Q: The target is an autotransporter-associated beta strand repeat-containing protein from Variovorax paradoxus.

Target sequence: ALGTDNTISGAITGTTGSLVKVGAGTLTLAGTATYSGETRIAAGTLKAGATNAFSAASSAVVASGATLDLGGFSQKMAGLTNAGTVSLLGTVPGTTLTLTGPYVGNNGVLRLGAKLDNPGIADRLVLDGASASASGKTTVQVTNLGGLGARTSGAGIEVVSAKNGATTTAQTSKDAFVLSGGRVDAGAYEYRLYAGDAGGEGENWYLRTEAEPGASLPTYRAEASLFA

Starting minibinder sequence: DEEMTEFILRIKMKKEGKEDEVIIKIPNDEKEIKELIENLRKDAPSFSEMIIHKIYPDGRDELARFTEDGELEILPQ

The two are predicted to dock like this:
């Protein structure tokens, strides 16, 4: 139909194949997929139109300038190398991308939605299992989905989860992820990205408000923030 | 040898000045490519091109299609 993105609704079956997306447009996959070879986004956007649209057995490679877009549908994959944009952003928060193998940030962007409120909820990158890890460098972009802002408590709003033995460098170098612009504002509150819980423990990453929100903050600025 | 034969399915779709192409590679499994093509039957009217290549170990690249009976047919050059 005119005016709609290109869509493939049929199942992309197979056990060993691979998939490459080329071309500048957006292609939506609205069926399921089972192949175990690579999913490469060389150009434009490959978008999910359903849960399990990307093969859970496949590792993705997102080229510079290309986008892997979950369209608000949670996905599971075997790994991900991100030199472009991986977007979990939808109309409501809570979309997850679960990886059972490595996430490698090659100066790519991870785009997340969050409702910055109390309670807060966000899209999450989930690393699951001893073979899952996060490494490299990734810029995290956060879009507030209608939150009015609230002081966080405890660890804050989880945006990267590591479970079942997965690691993210939160306990070591604390540099796999950096928040675009250094902060995200909602209402009177500034949220910043932190490795580990409030005590610095664990492999998860969280958004937290400053201990003394906006009006009382010193002139603290995150390293990744650049003025326009 | 058929053990090293590859099938490459190329699907092109065009909309309002933007072109998308997906390339799906299936090594040496005619049954898998046949199943994939059948799964895509409802989508096929939206494709501007759908091309099957059968790539042999010696480098020959033959175009193919599935007949209505479901048999793989190598096209004349």
């Amino acid at each position: 139909a005119l005016g709609t993105d290109n869509t493939i609704s049929g199942a992309i079956t197979g056990t060993t194949g691979s998939l490459v997306k080329v071309g500048a447009g957006t292609l939506t996959l609205a069926g399921t997929a089972t192949y175990s070879g690579e999913t490469r986004i060389a150009a434009g956007t490959l978008k999910a139109g359903a849960t399990n649209a990307f093969s859970a057995a496949s590792s993705a490679v997102v080229a510079s300038g290309a986008t892997l877009d979950l369209g608000g549908f949670s996905q599971k994959m075997a790994g991900l190398t991100n030199a472009g944009t991986v977007s979990l952003l939808g109309t409501v928060p809570g979309t997850t991308l679960t990886l059972t193998g490595p996430y490698v940030g090659n100066n790519g962007v991870l785009r997340l939605g969050a409702k910055l409120d109390n309670p807060g909820i966000a899209d999450r990158l989930v690393l699951d299992g001893a073979s899952a890890s996060a490494s490299g460098k990734t810029t995290v972009q956060v879009t507030n989905l209608g939150g009015l802002g609230a002081r966080t408590s405890g660890a804050g709003i989880e945006v990267v989860s590591a479970k079942n033995g997965a690691t993210t460098t939160a306990q070591t170098s604390k540099d796999a992820f950096v928040l675009s612009g250094g902060r995200v504002d909602a209402g009177a509150y500034e949220y910043r990205l932190y490795a580990g819980d409030a005590g610095g423990e664990g492999e998860n990453w969280y958004l937290r408000t400053e201990a003394e929100p906006g009006a009382s903050l010193p002139t603290y600025r995150a390293e990744a923030s650049l003025f326009a | 040898d058929e053990e090293m034969t590859e099938f490459i399915l190329r699907i092109k779709m065009k909309k309002e000045g933007k072109e998308d192409e997906v390339i799906i590679k299936i090594p040496n499994d005619e049954k898998e490519i046949k199943e994939l093509i059948e799964n895509l039957r409802k989508d096929a009217p939206s494709f501007s091109e759908m091309i099957i290549h059968k790539i042999y170990p010696d480098g020959r690249d033959e175009l193919a299609r599935f007949t209505e009976d479901g048999e793989l047919e190598i096209l004349p050059q």

A: Every structure and outcome here is a computed prediction, not a laboratory measurement.

Q: The first trial is Leu40→Phe in the binder's helix, where leucine rests against target Gly10. Is it predicted to strengthen or weaken binding?

A: Predicted to weaken it greatly. Phenylalanine reaches target Ile8 and Ile12, but binder Glu32 loses contacts with target Gly14 and Thr15. The ring may be too bulky for the helix to sit as before. The starting design remains the parent sequence.

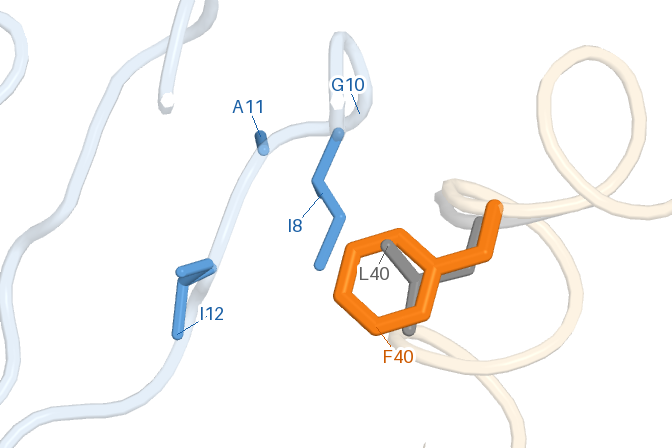
Leu40→Phe, with the old side chain gray, the new one orange, and target Ile8, Gly10, Ala11 and Ile12 blue. In every panel, a dashed line is a polar contact in that particular model; the text counts only contacts that most of the models share.

Q: Binder Glu16 lies in a loop, without steady target contact. Is binding preserved, improved or reduced following Glu16→Ser?

A: Improved, in the prediction, so the change is carried forward. Serine makes no steady contact either, but binder Lys14 gains a salt bridge with target Asp5. Removing a negative charge near that aspartate may help indirectly.

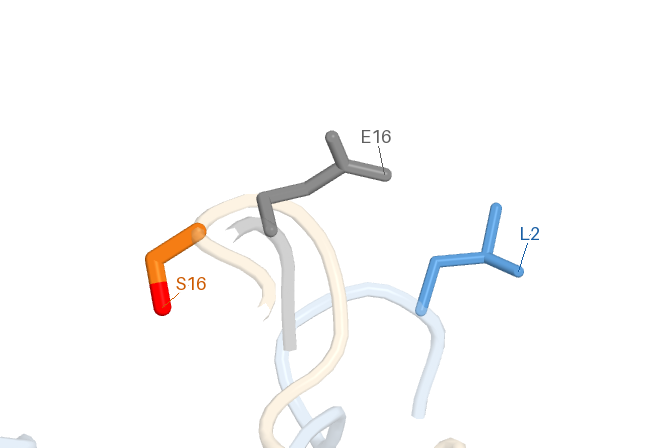
Glu16→Ser, shown with target Leu2.

Q: In the binder's first strand, Ile11 grazes target Leu27, while Met13 contacts target Asn6, Gly25 and Leu27. Verdict on Ile11→Leu + Met13→Asn?

A: Predicted to be beneficial, and both join the parent sequence. Leu11 makes only light contacts. Asn13 meets target Thr4, hydrogen-bonds to the backbone of target Asp5, and bonds through its own backbone to target Asn6. Binder Ser16 and Lys18 also gain hydrogen bonds there. A small amide plausibly suits this polar loop, though neither change is tested alone.

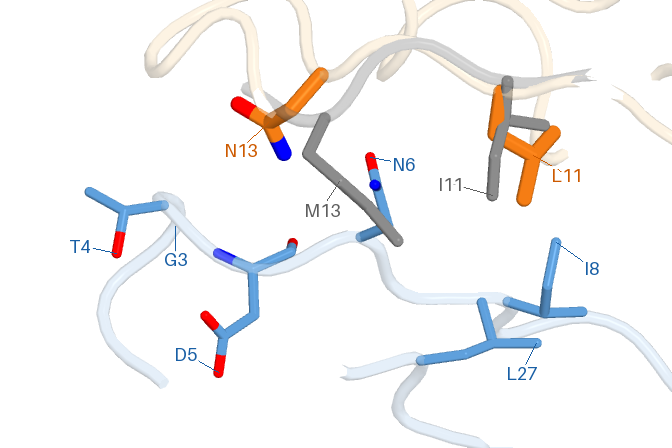
Ile11→Leu + Met13→Asn near target Thr4, Asp5, Asn6 and Leu27, with the old binder laid onto the new pose.

Q: Pro27, in the binder's second strand, touches target Gly14, and helix residue Asn39 hydrogen-bonds to the backbone of target Ala11. Should Pro27→Phe + Asn39→Tyr strengthen or weaken binding?

A: It is predicted to weaken it sharply, and is dropped. Phe27 meets target Thr16, Tyr39 meets target Gly10, the Ala11 bond disappears and the binder shifts. The rings may not fit the earlier arrangement, but either could be responsible.

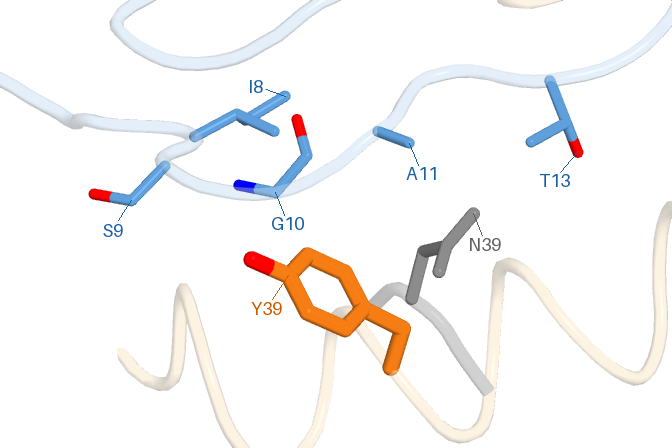
Asn39→Tyr beside target Ile8, Ser9, Gly10, Ala11 and Thr13.

Q: Glu35, on the binder's helix, leans against target Thr13. Is binding preserved, improved or reduced following Glu35→Asp?

A: Predicted binding is preserved, and the parent sequence stays. The shorter aspartate only brushes Thr13, suggesting that close contact here matters little.

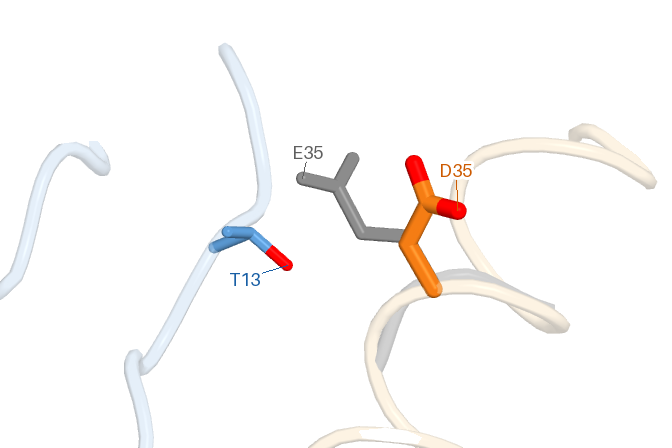
Glu35→Asp beside target Thr13.

Q: Asp20, in the binder's second strand, forms a salt bridge with target Lys21, touches target Gly23 and Gly25, and hydrogen-bonds to the backbone of target Thr26. Verdict on Asp20→Trp?

A: Predicted to be strongly detrimental, so Asp20 stays. Tryptophan still lies against Lys21 and the glycines, but makes neither the salt bridge nor the hydrogen bond. Bulk apparently cannot replace those polar interactions.

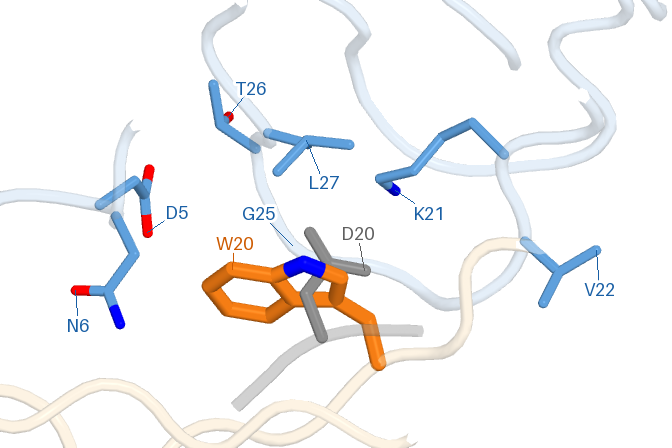
Asp20→Trp among target Asn6, Lys21, Gly25 and Thr26.

Q: Binder Asn13 bonds with target Asp5 and Asn6, and Val22, in the binder's second strand, contacts target Leu19 and Leu27. Is Asn13→Phe + Val22→Leu expected to strengthen or weaken binding?

A: Expected to weaken it, so neither is kept. Leu22 retains valine's partners, while Phe13 lies against target Asn6, Ile8 and Leu27 without asparagine's hydrogen bonds, and the binder moves. Losing those bonds is a likely cause, although Leu22 may contribute.

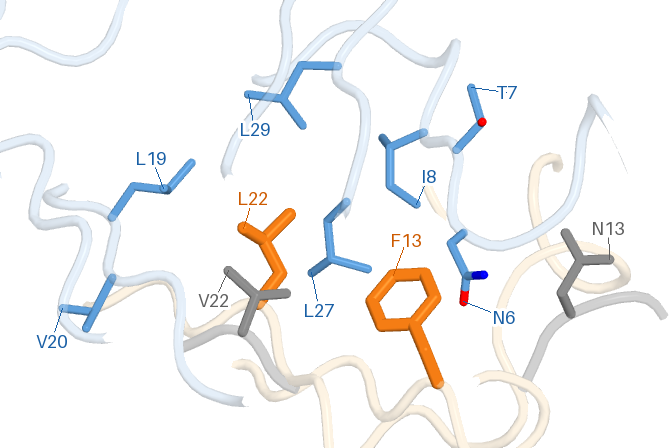
Asn13→Phe + Val22→Leu with target Asn6, Ile8, Leu19 and Leu27.

Q: Binder loop residue Glu2 hydrogen-bonds to target Thr16, and helix residue Glu32 to the side chain and backbone of target Thr15. Is binding preserved, improved or reduced following Glu2→Gln + Glu32→Gln?

A: Preserved, as modelled, and the parent sequence is unchanged. Gln2 only skims Thr16, so that bond seems dispensable. Gln32 keeps the Thr15 bonds, which an uncharged amide can also form.

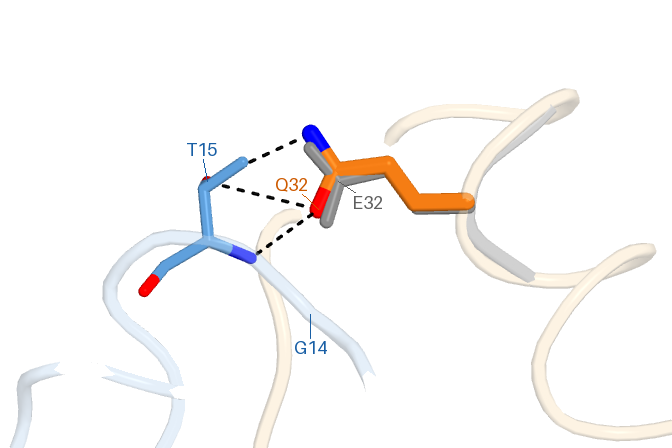
Glu32→Gln beside target Gly14 and Thr15.

Q: Ile24, in the binder's second strand, sits against target Ile12 and Leu19, and binder loop residue Phe47 against target Asn6 and Ile8. Verdict on Ile24→Gln + Phe47→His?

A: Detrimental in the prediction, and not carried forward. Gln24 makes only faint contact with target Ile12, Ser18 and Leu19, while His47 hydrogen-bonds to Asn6. A polar amide facing a hydrophobic patch is the likelier problem, though this trial cannot separate the changes.

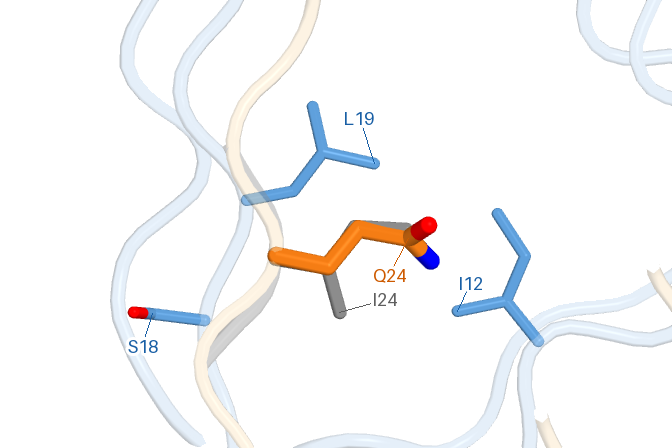
Ile24→Gln facing target Ile12, Ser18 and Leu19.

Q: Does Phe47→Asn, replacing the binder's ring beside target Asn6 and Ile8, strengthen or weaken binding?

A: Neither; predicted binding stays about the same, and the parent sequence stands. Asn47 just grazes target Gly3, while binder Leu11 and Ser48 pick up contacts with Asn6. The ring seems dispensable, perhaps because others compensate.

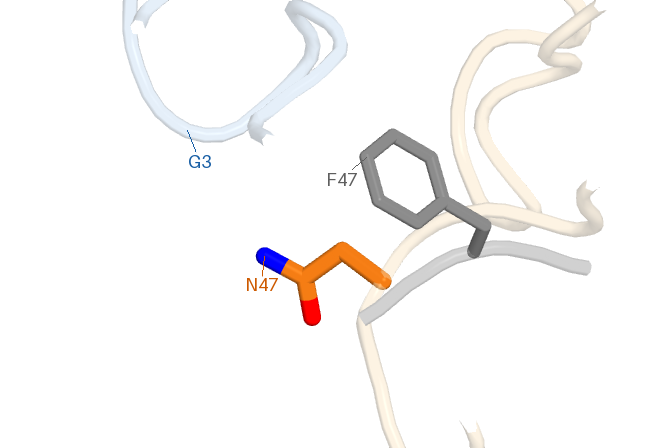
Phe47→Asn near target Gly3, with the old binder laid onto the new pose.

Q: In the binder's second strand, Glu19 brushes target Asn6, while Ile23 pairs its backbone with target Val20 and touches target Val22. Is binding preserved, improved or reduced following Glu19→Asp + Ile23→Met?

A: Predicted binding is reduced, so both are dropped. Asp19 has no steady contact, and Met23 keeps the pairing while touching both valines. Binder Ser16 and Lys18 lose hydrogen bonds to target Thr4 and Asn6, which may matter; the changed residues' own contacts offer little explanation.

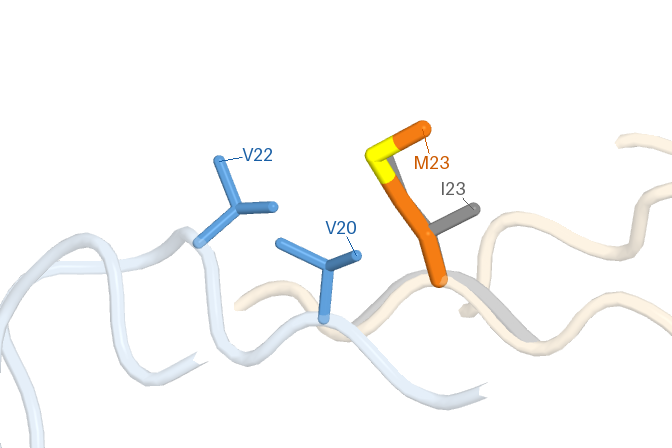
Ile23→Met beside target Val20 and Val22.

Q: Binder Val22 contacts target Leu19 and Leu27, while Lys54, in the binder's third strand, has no steady target partner. Verdict on Val22→Met + Lys54→Ile?

A: Predicted to be neutral, leaving the parent sequence in place. Met22 reaches the same leucines, and Ile54 makes no lasting contact. The patch appears to accept a longer, flexible hydrophobic side chain.

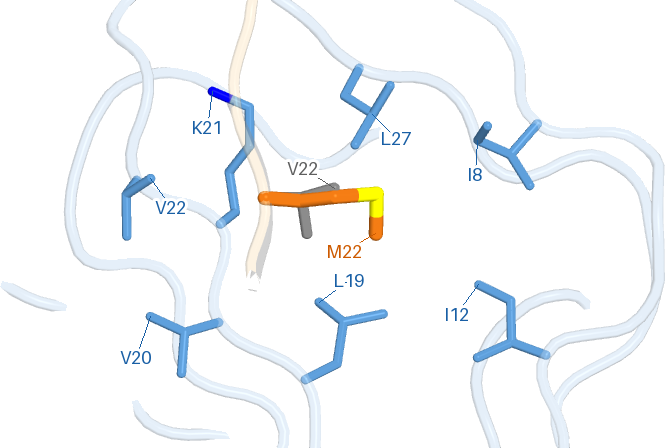
Binder Val22→Met among target Ile8, Ile12, Leu19 and Leu27.

Q: Binder Asp20 pairs with target Lys21. Helix residue Asp43 touches target Ile8 and hydrogen-bonds to the target backbone at Ser9 and Gly10. Should Asp20→Glu + Asp43→Arg strengthen or weaken binding?

A: It is predicted to weaken it greatly, so both aspartates stay. Glu20 keeps the salt bridge and bonds to the target backbone at Gly23 and Gly25. Arg43 merely touches Ser9. Arginine cannot accept hydrogen bonds from backbone amides as aspartate can, which may explain the loss, though neither change is isolated.

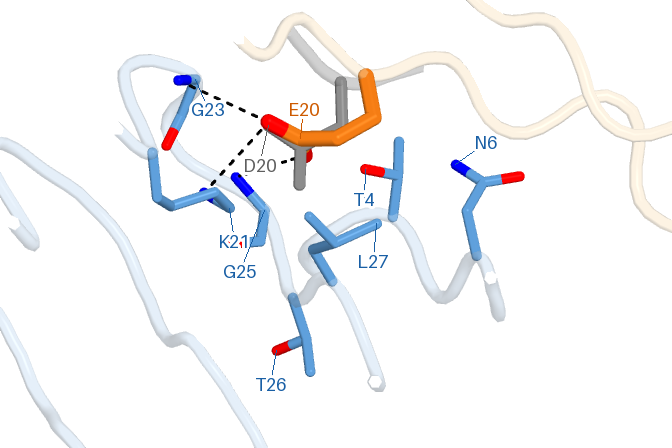
Asp20→Glu among target Asn6, Lys21, Gly23 and Gly25.

Q: On the binder's helix, Glu32 bonds to target Thr15 and Leu36 skims target Thr13. Is binding preserved, improved or reduced following Glu32→Gln + Leu36→Ala?

A: Preserved, by prediction, and neither is adopted. Gln32 holds the Thr15 bonds and Ala36 still skims Thr13, so leucine's extra bulk probably adds little.

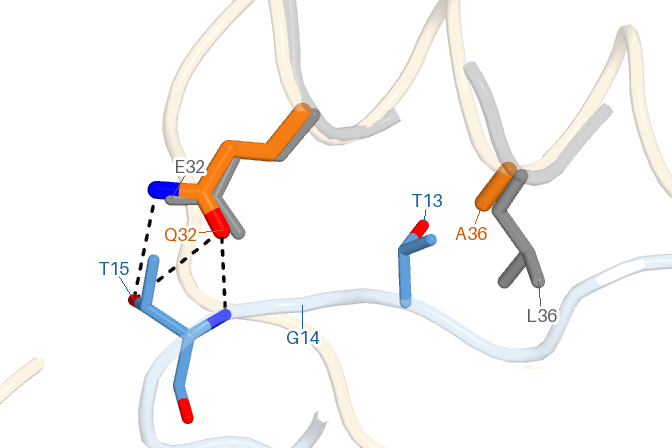
Glu32→Gln + Leu36→Ala beside target Thr13, Gly14 and Thr15.

Q: Verdict on Glu32→Gln alone, at the binder's link to target Thr15?

A: Neutral in the prediction, so the parent sequence stays. The same hydrogen bonds form, suggesting that this position does not need a charge.

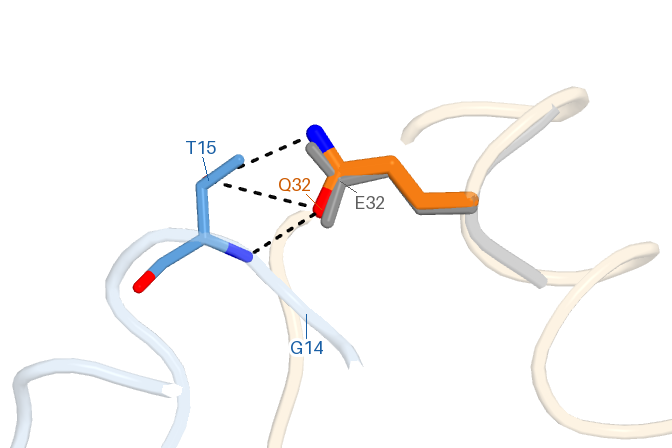
Glu32→Gln with target Gly14 and Thr15.

Q: Which design is best overall?

A: The one carrying Ile11→Leu + Met13→Asn + Glu16→Ser. It is predicted to bind far better than the start, with a confidently modelled interface.

Final sequence: DEEMTEFILRLKNKKSGKEDEVIIKIPNDEKEIKELIENLRKDAPSFSEMIIHKIYPDGRDELARFTEDGELEILPQ

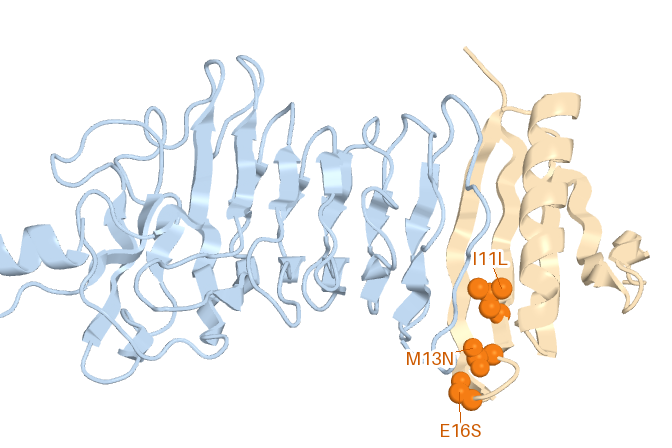
The final complex, with the target pale blue, the binder pale orange and the changed side chains as orange spheres.

Q: What does this target want from a binder?

A: The predictions favor a strand whose backbone, at binder positions 21, 23 and 25, pairs with target Val22, Val20 and Ser18. Along it, they favor aspartate at 20, facing target Lys21, and hydrophobic side chains at 22 and 24, facing target Ile12, Leu19 and Leu27. Small polar residues, binder Asn13 and Ser16, suit the target loop from Thr4 to Asn6.

On the binder's helix, they favor hydrogen-bonding partners for the target backbone: aspartate at 43, asparagine at 39, and glutamate or glutamine at 32. Binder positions 2, 35, 36, 47 and 54 appear more forgiving.

The clearest things to avoid are large aromatic rings at binder positions 20 and 40. Paired changes also argue, less firmly, against rings at 13, 27 and 39, glutamine at 24, arginine at 43, and Asp19 together with Met23.